# Fitting a nanobody to a Chloroflexota N-acetyltransferase domain protein

A surface that mixes greasy side chains with acids and bases poses a chemical problem: a binder must push water aside, yet compensate the polar groups it covers. Our target, an N-acetyltransferase domain-containing protein from Chloroflexota, offers such a surface. Every structure and binding effect described here is a computational prediction, not a measurement.

Target sequence: MSTITVRPAAVTDLPALQALDRTDTTEFVWQFSLANDESHLGASFERVRLPRPARLLPMHSLSQLADDAALRALFILAELDEKPCGYLVLGRVHGSMAGLVSDLAVDRSLRRQGIGSALLSAARDWSAKAGIERMLVETHPKNDPAICFCRRNGLAFSGLLDQHYPGLNTALFFGVNLR

Starting nanobody (VHH): QVQLQESGGGLVQAGGSLRLSCAASERDISEFTTGWFRQGPGKEREFAAAIGRGSGTTYYADSVKGRFTISRDNDKNTVYLQMNSLKPDDTAVYYCAASNRYIIGNNTKPRWFDYWGQGTQVTVSS

The two are predicted to dock like this:
Amino acid sequence: MSTITVRPAAVTDLPALQALDRTDTTEFVWQFSLANDESHLGASFERVRLPRPARLLPMHSLSQLADDAALRALFILAELDEKPCGYLVLGRVHGSMAGLVSDLAVDRSLRRQGIGSALLSAARDWSAKAGIERMLVETHPKNDPAICFCRRNGLAFSGLLDQHYPGLNTALFFGVNLR
Amino acid sequence: QVQLQESGGGLVQAGGSLRLSCAASERDISEFTTGWFRQGPGKEREFAAAIGRGSGTTYYADSVKGRFTISRDNDKNTVYLQMNSLKPDDTAVYYCAASNRYIIGNNTKPRWFDYWGQGTQVTVSS
């Protein structure tokens, strides 16, 4: 039986993390609608099926991982049978008791084995001990697999930031209270 | 940087029980996954039991499952191994070990542990 371990990442791990296949495909996306009139403000997302599966590319460059690692509060990786297979990066939200998972990846060939959930569980434990009161995960509306993953792991839709990404796309946030 | 000291080993007759203790100092034991390994005469060091960092999930080798129980007392900064229904094959030096890793399974490897105690001898006579 394969064993998953989660440990702190080091600079020497970066070549293995750069070798991960961080791509995915999706059959669904979430379409954003904003209601903004005189008496009502609202935002909604609707899950819609694509006519053909679409390819998902990673949101963050691997050079950004190398550059930002020293500034982040938590950088952990997962190993399957001692081989690096995924990672998670979490930072503190300035002026808040929240932590934000800004990157979470599992090698495409190794998904659906609990690796992502193991990384998230370790981040929850670390965050609680670090005095973080709420853990958030950022994702893109096109990334239905990530949204489903968040929901399966007990995270609830917590908010959005309109026009956050290039092309003015909306960011989604899923969260869980740790206190 | 955590220091580990085992105690509680000794001679016991088959079918008997022993309780091993692993006292930690310098750091809180709850910051680590803690495990017990054992090395019998002429054998490699092998996994017996572990208690995980964070959640405190417990893991056991098949050879000890149902007979051994690992537990942690954070107030005493100590991890225990309760060994029941002991067999002559359980004769070994038992080592306490600690790891920065969060998730350990039933196939836990010694190389995943960074800190080790000196070991305590358990001898089970027939």

Numbering runs sequentially along each chain, without an antibody scheme. Each variant is built on and compared with the template, the best design so far. The first template has no reliably predicted position on the target.

## Y102->H and G105->F

In what direction, if any, would Y102->H with G105->F move predicted binding? Downward. Both changes put new rings in the nanobody's CDR3 loop, but neither design docks convincingly, so contacts cannot explain the drop.

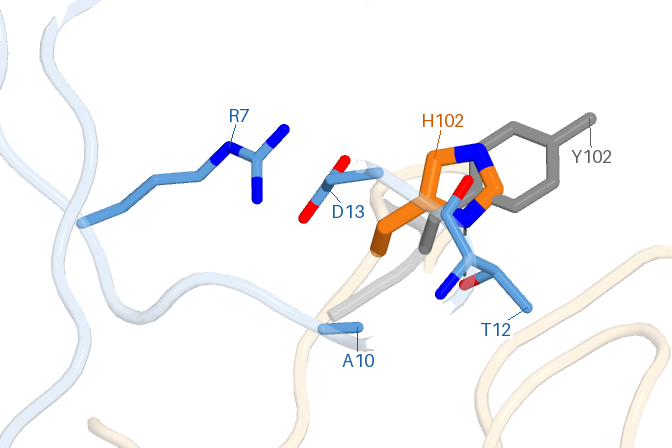
Y102->H near target R7, A10, T12 and D13, with the old binder laid onto the new pose (old side chain gray, new orange, target blue). These views use one predicted model apiece and draw its polar contacts as dashes; the text goes by what most predictions agree on, which may be fewer bonds.

## R101->N and Y102->H

True or false: the variant with R101->N and Y102->H is predicted to bind less tightly than the template. True. CDR3 gives up a positive charge and a large ring, but the placement remains uncertain and neither change can be singled out.

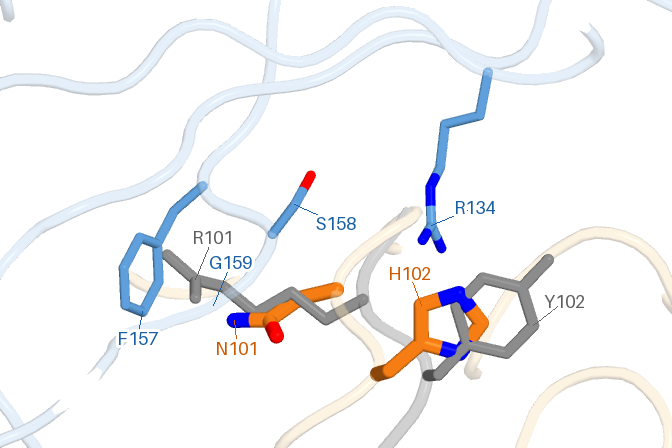
R101->N and Y102->H near target R134, F157 and S158, with the old binder laid onto the new pose.

## R101->V

Up, down, or flat: predicted binding after R101->V? Down. A short, greasy branch replaces a long, charged chain, again with no dependable interface to interpret. The starting design remains the template.

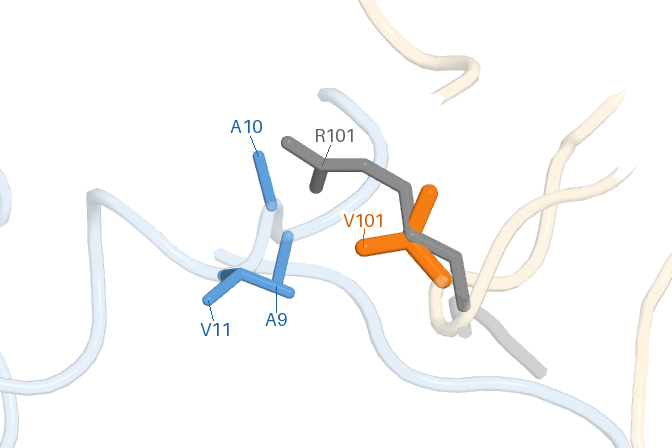
R101->V near target A9, A10 and V11, with the old binder laid onto the new pose.

## I104->W

Does I104->W weaken the modelled interaction? No, it tightens it greatly, and a well-defined complex appears. In CDR3, W104 makes a backbone-to-backbone hydrogen bond with target I4 and rests against I4, V6 and A118. Its broad ring probably covers this hydrophobic patch between strand and helix better than isoleucine can. This variant becomes the template.

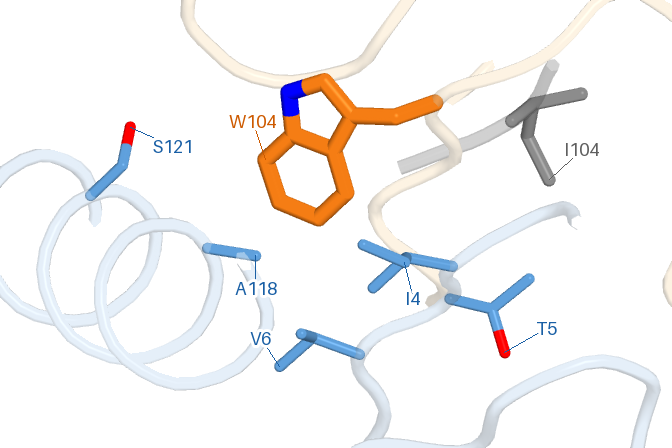
I104->W with target I4, V6, A118 and S121.

## R101->K

Is predicted binding impaired by R101->K? No, it is about the same. The binder's R101 hydrogen-bonds to target T5, forms a salt bridge with E79 and lies against the like-charged R7. Lysine keeps the charge, touches T5 and stays near R7, but loses both polar bonds, which suggests they are dispensable. The template keeps arginine.

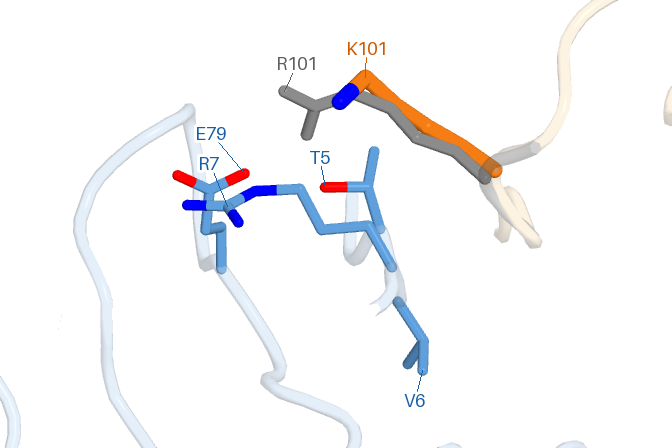
R101->K with target T5, R7 and E79.

## W104->V

In what direction would W104->V move predicted binding? Steeply downward. The complex becomes uncertain again, with no assured contact to target I4, V6 or A118. Valine, like the original isoleucine, is hydrophobic but seems too small to anchor the loop.

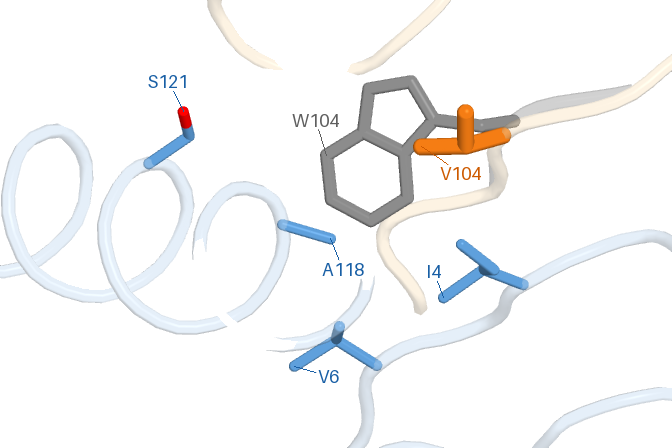
W104->V with target I4, V6 and A118.

## Y102->E

True or false: the Y102->E variant is expected to bind less tightly than the template. True, and by a wide margin. The binder's Y102 pairs its backbone with target V6, nestles against V6, A122 and D125, and hydrogen-bonds to D125. The variant has no stable placement, plausibly because glutamate removes the ring and brings an acid toward another acid.

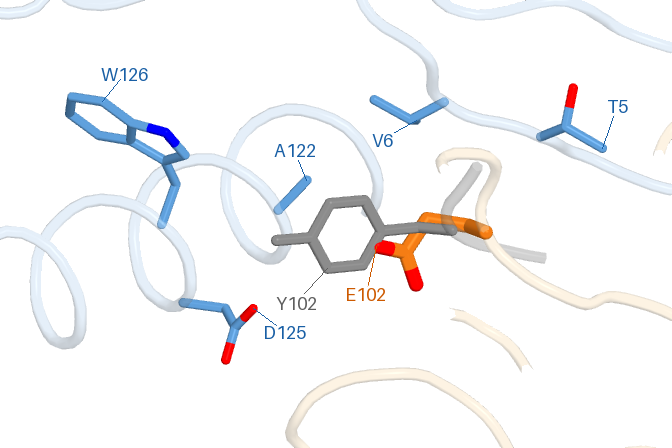
Y102->E near target V6, A122 and D125, with the variant laid onto the template's pose.

## R101->H and Y102->F

Up, down, or flat: predicted binding after R101->H with Y102->F? Far down, with no trustworthy complex. Histidine is shorter than the arginine that reaches target E79, and is mostly neutral; phenylalanine lacks a hydroxyl to offer target D125. Either change could be responsible.

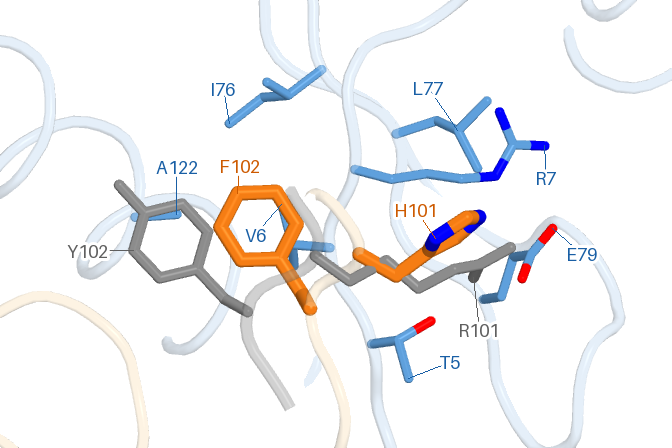
R101->H and Y102->F near target T5, V6, R7 and E79, with the variant laid onto the template's pose.

## G54->R and R111->G

Do G54->R and R111->G weaken the modelled interaction? Yes, severely, and the docking becomes unreliable. In the template, CDR2's G54 just grazes target D125 and K129, while CDR3's R111 forms a salt bridge with target E82. The variant adds bulk at one position and removes a charge at the other, so their effects are entangled.

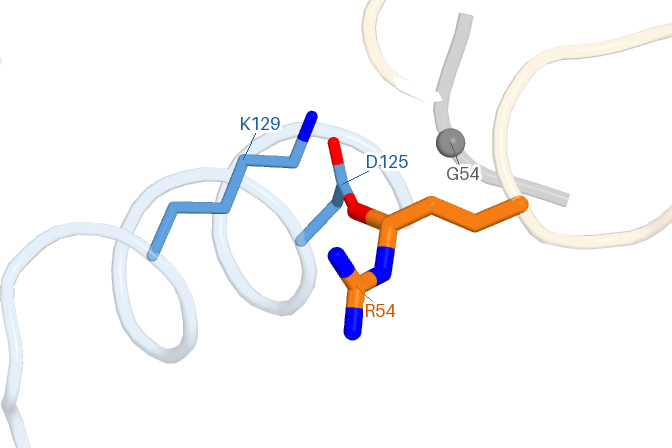
G54->R with target D125 and K129.

## E31->D and N100->G

Is predicted binding impaired by E31->D with N100->G? Not at all; it is enhanced. In CDR1, E31 only brushes target K129, whereas the shorter D31 forms a salt bridge with it. In CDR3, N100's faint contact with target V6 disappears. Better charge pairing or a freer backbone could account for the gain, and both changes enter the template.

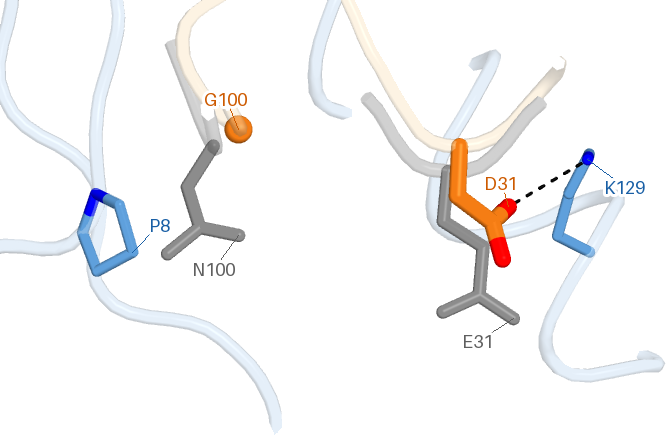
E31->D and N100->G with target P8 and K129.

## G54->R

In what direction would G54->R alone move predicted binding? Sharply downward. Where glycine skims target D125, arginine presses against D125 and K129 and gains a salt bridge to D125. However, it also brings its positive charge close to K129. Repulsion, crowding or the loss of glycine's flexibility may outweigh the new bond.

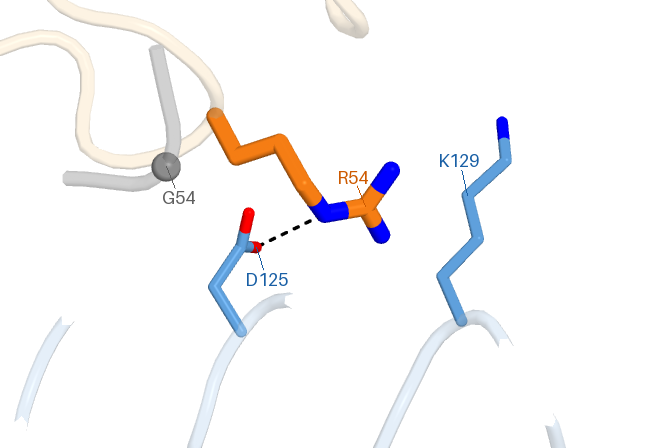
G54->R with target D125 and K129.

## G54->S and W104->V

True or false: the variant with G54->S and W104->V is predicted to bind less tightly than the template. True, far less. S54 settles against target D125. V104 retains the backbone bond to target I4 but loses the packing with I4, V6 and A118, and the binder's W112 loses a hydrogen bond to target E82. W104->V was damaging alone, making it the likelier cause; serine's share is unknown.

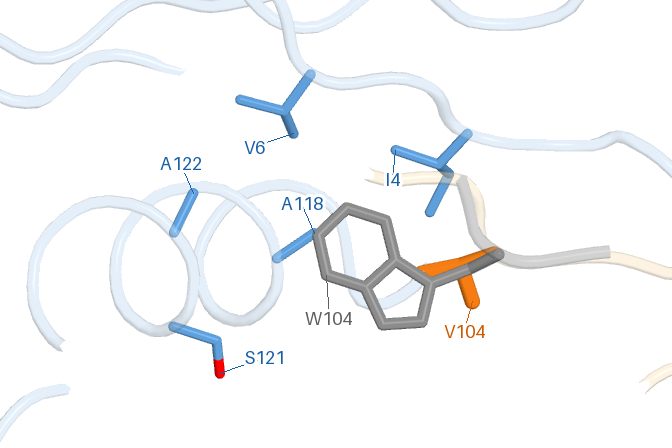
W104->V with target I4, V6 and A118.

## Y102->R

Up, down, or flat: predicted binding after Y102->R? Far down, and the binder's position becomes doubtful. Arginine could in principle pair with target D125, but it probably cannot reproduce the fit of tyrosine's ring against target V6 and A122.

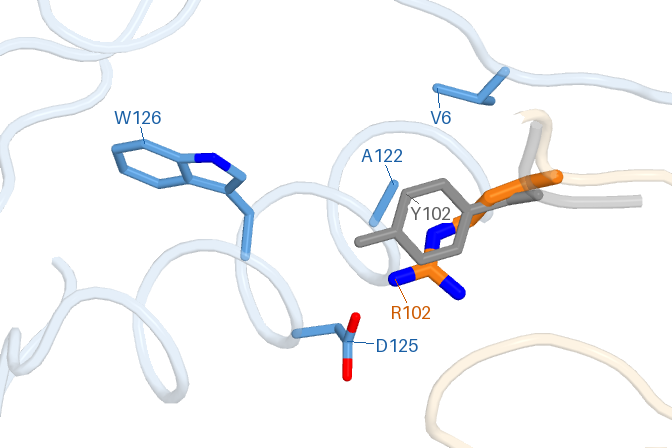
Y102->R near target V6, A122 and D125, with the variant laid onto the template's pose.

## T108->I

Does T108->I weaken the modelled interaction? No, it tightens it. Neither threonine nor isoleucine at this CDR3 position touches the target consistently, so contacts do not explain the gain. An effect on loop shape is possible. The change joins the template.

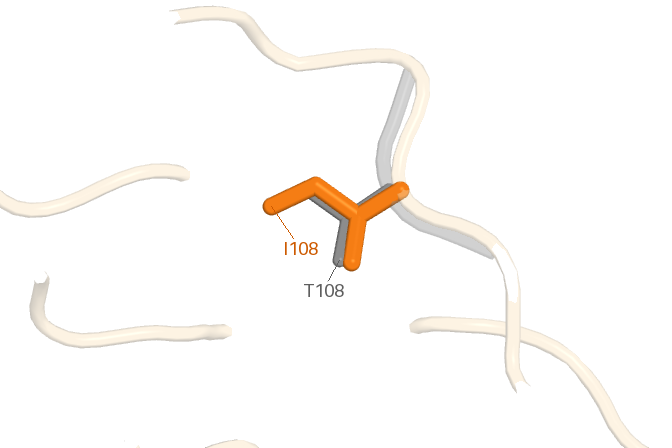
T108->I, with no target residue close enough to be drawn.

## R53->S and Y102->R

Is predicted binding impaired by R53->S with Y102->R? Yes, heavily, and no convincing complex remains. CDR2's R53 and CDR3's Y102 both engage target D125 in the template, through a salt bridge and a hydrogen bond respectively. Since Y102->R is very harmful alone, we cannot tell what losing R53 costs.

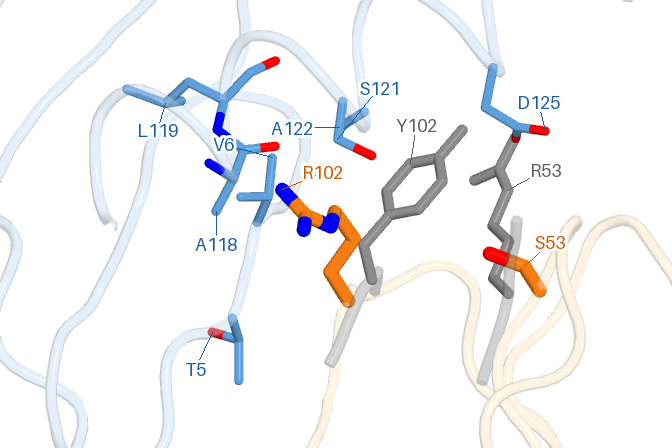
R53->S and Y102->R near target V6, A122 and D125, with the variant laid onto the template's pose.

## Y102->F

In what direction would Y102->F move predicted binding? Far downward. Phenylalanine preserves the backbone bond to target V6 and the packing with V6, A122 and D125, but the hydrogen bond to D125 is gone. Only a hydroxyl separates these side chains, so that bond appears crucial, perhaps because it compensates an acid that the ring shields from water.

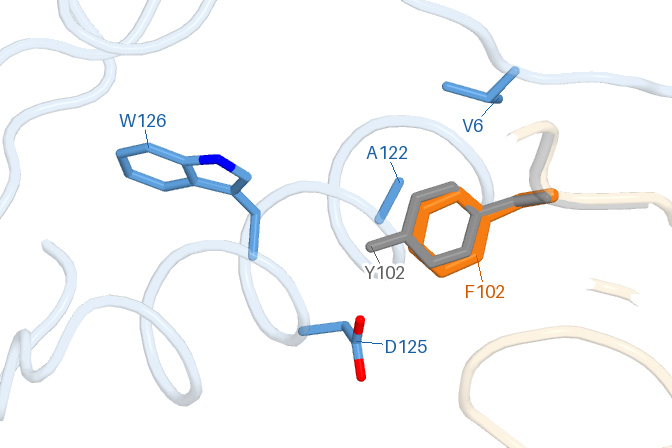
Y102->F with target V6, A122, D125 and W126.

## What this target wants

The best design carries E31->D, N100->G, I104->W and T108->I. It is predicted to bind far better than the start, with a confidently modelled interface.

Final sequence: QVQLQESGGGLVQAGGSLRLSCAASERDISDFTTGWFRQGPGKEREFAAAIGRGSGTTYYADSVKGRFTISRDNDKNTVYLQMNSLKPDDTAVYYCAASGRYIWGNNIKPRWFDYWGQGTQVTVSS

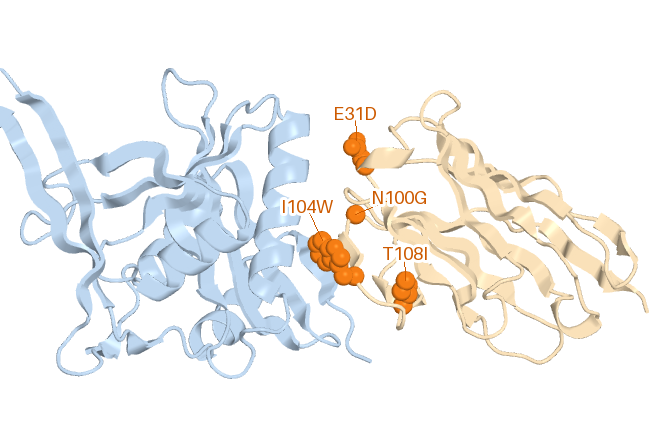
The final complex, target pale blue and binder pale orange, with side chains that differ from the start as orange spheres.

The predictions favor a CDR3 whose backbone pairs with the target strand at I4 and V6, held by two aromatic side chains. Binder position 104 wants a broad hydrophobic ring, tryptophan here, over target I4, V6 and A118. Position 102 wants tyrosine, with its ring against target V6 and A122 and its hydroxyl available to D125. The binder's I103, N107 and W112 extend the contact across target T3 and T5.

Complementary charges surround this core: binder D31, beside the hydrogen-bonding S30, meets target K129, while R53 meets D125 and R111 meets E82. None of these salt bridges is tested in isolation. Position 101 accepts arginine or lysine. G100, introduced along with D31, and I108 are worth keeping despite having no lasting target contact.

The predictions argue against a small side chain at 104, against stripping the ring or hydroxyl from 102, and against replacing G54 with arginine, even though that adds a salt bridge.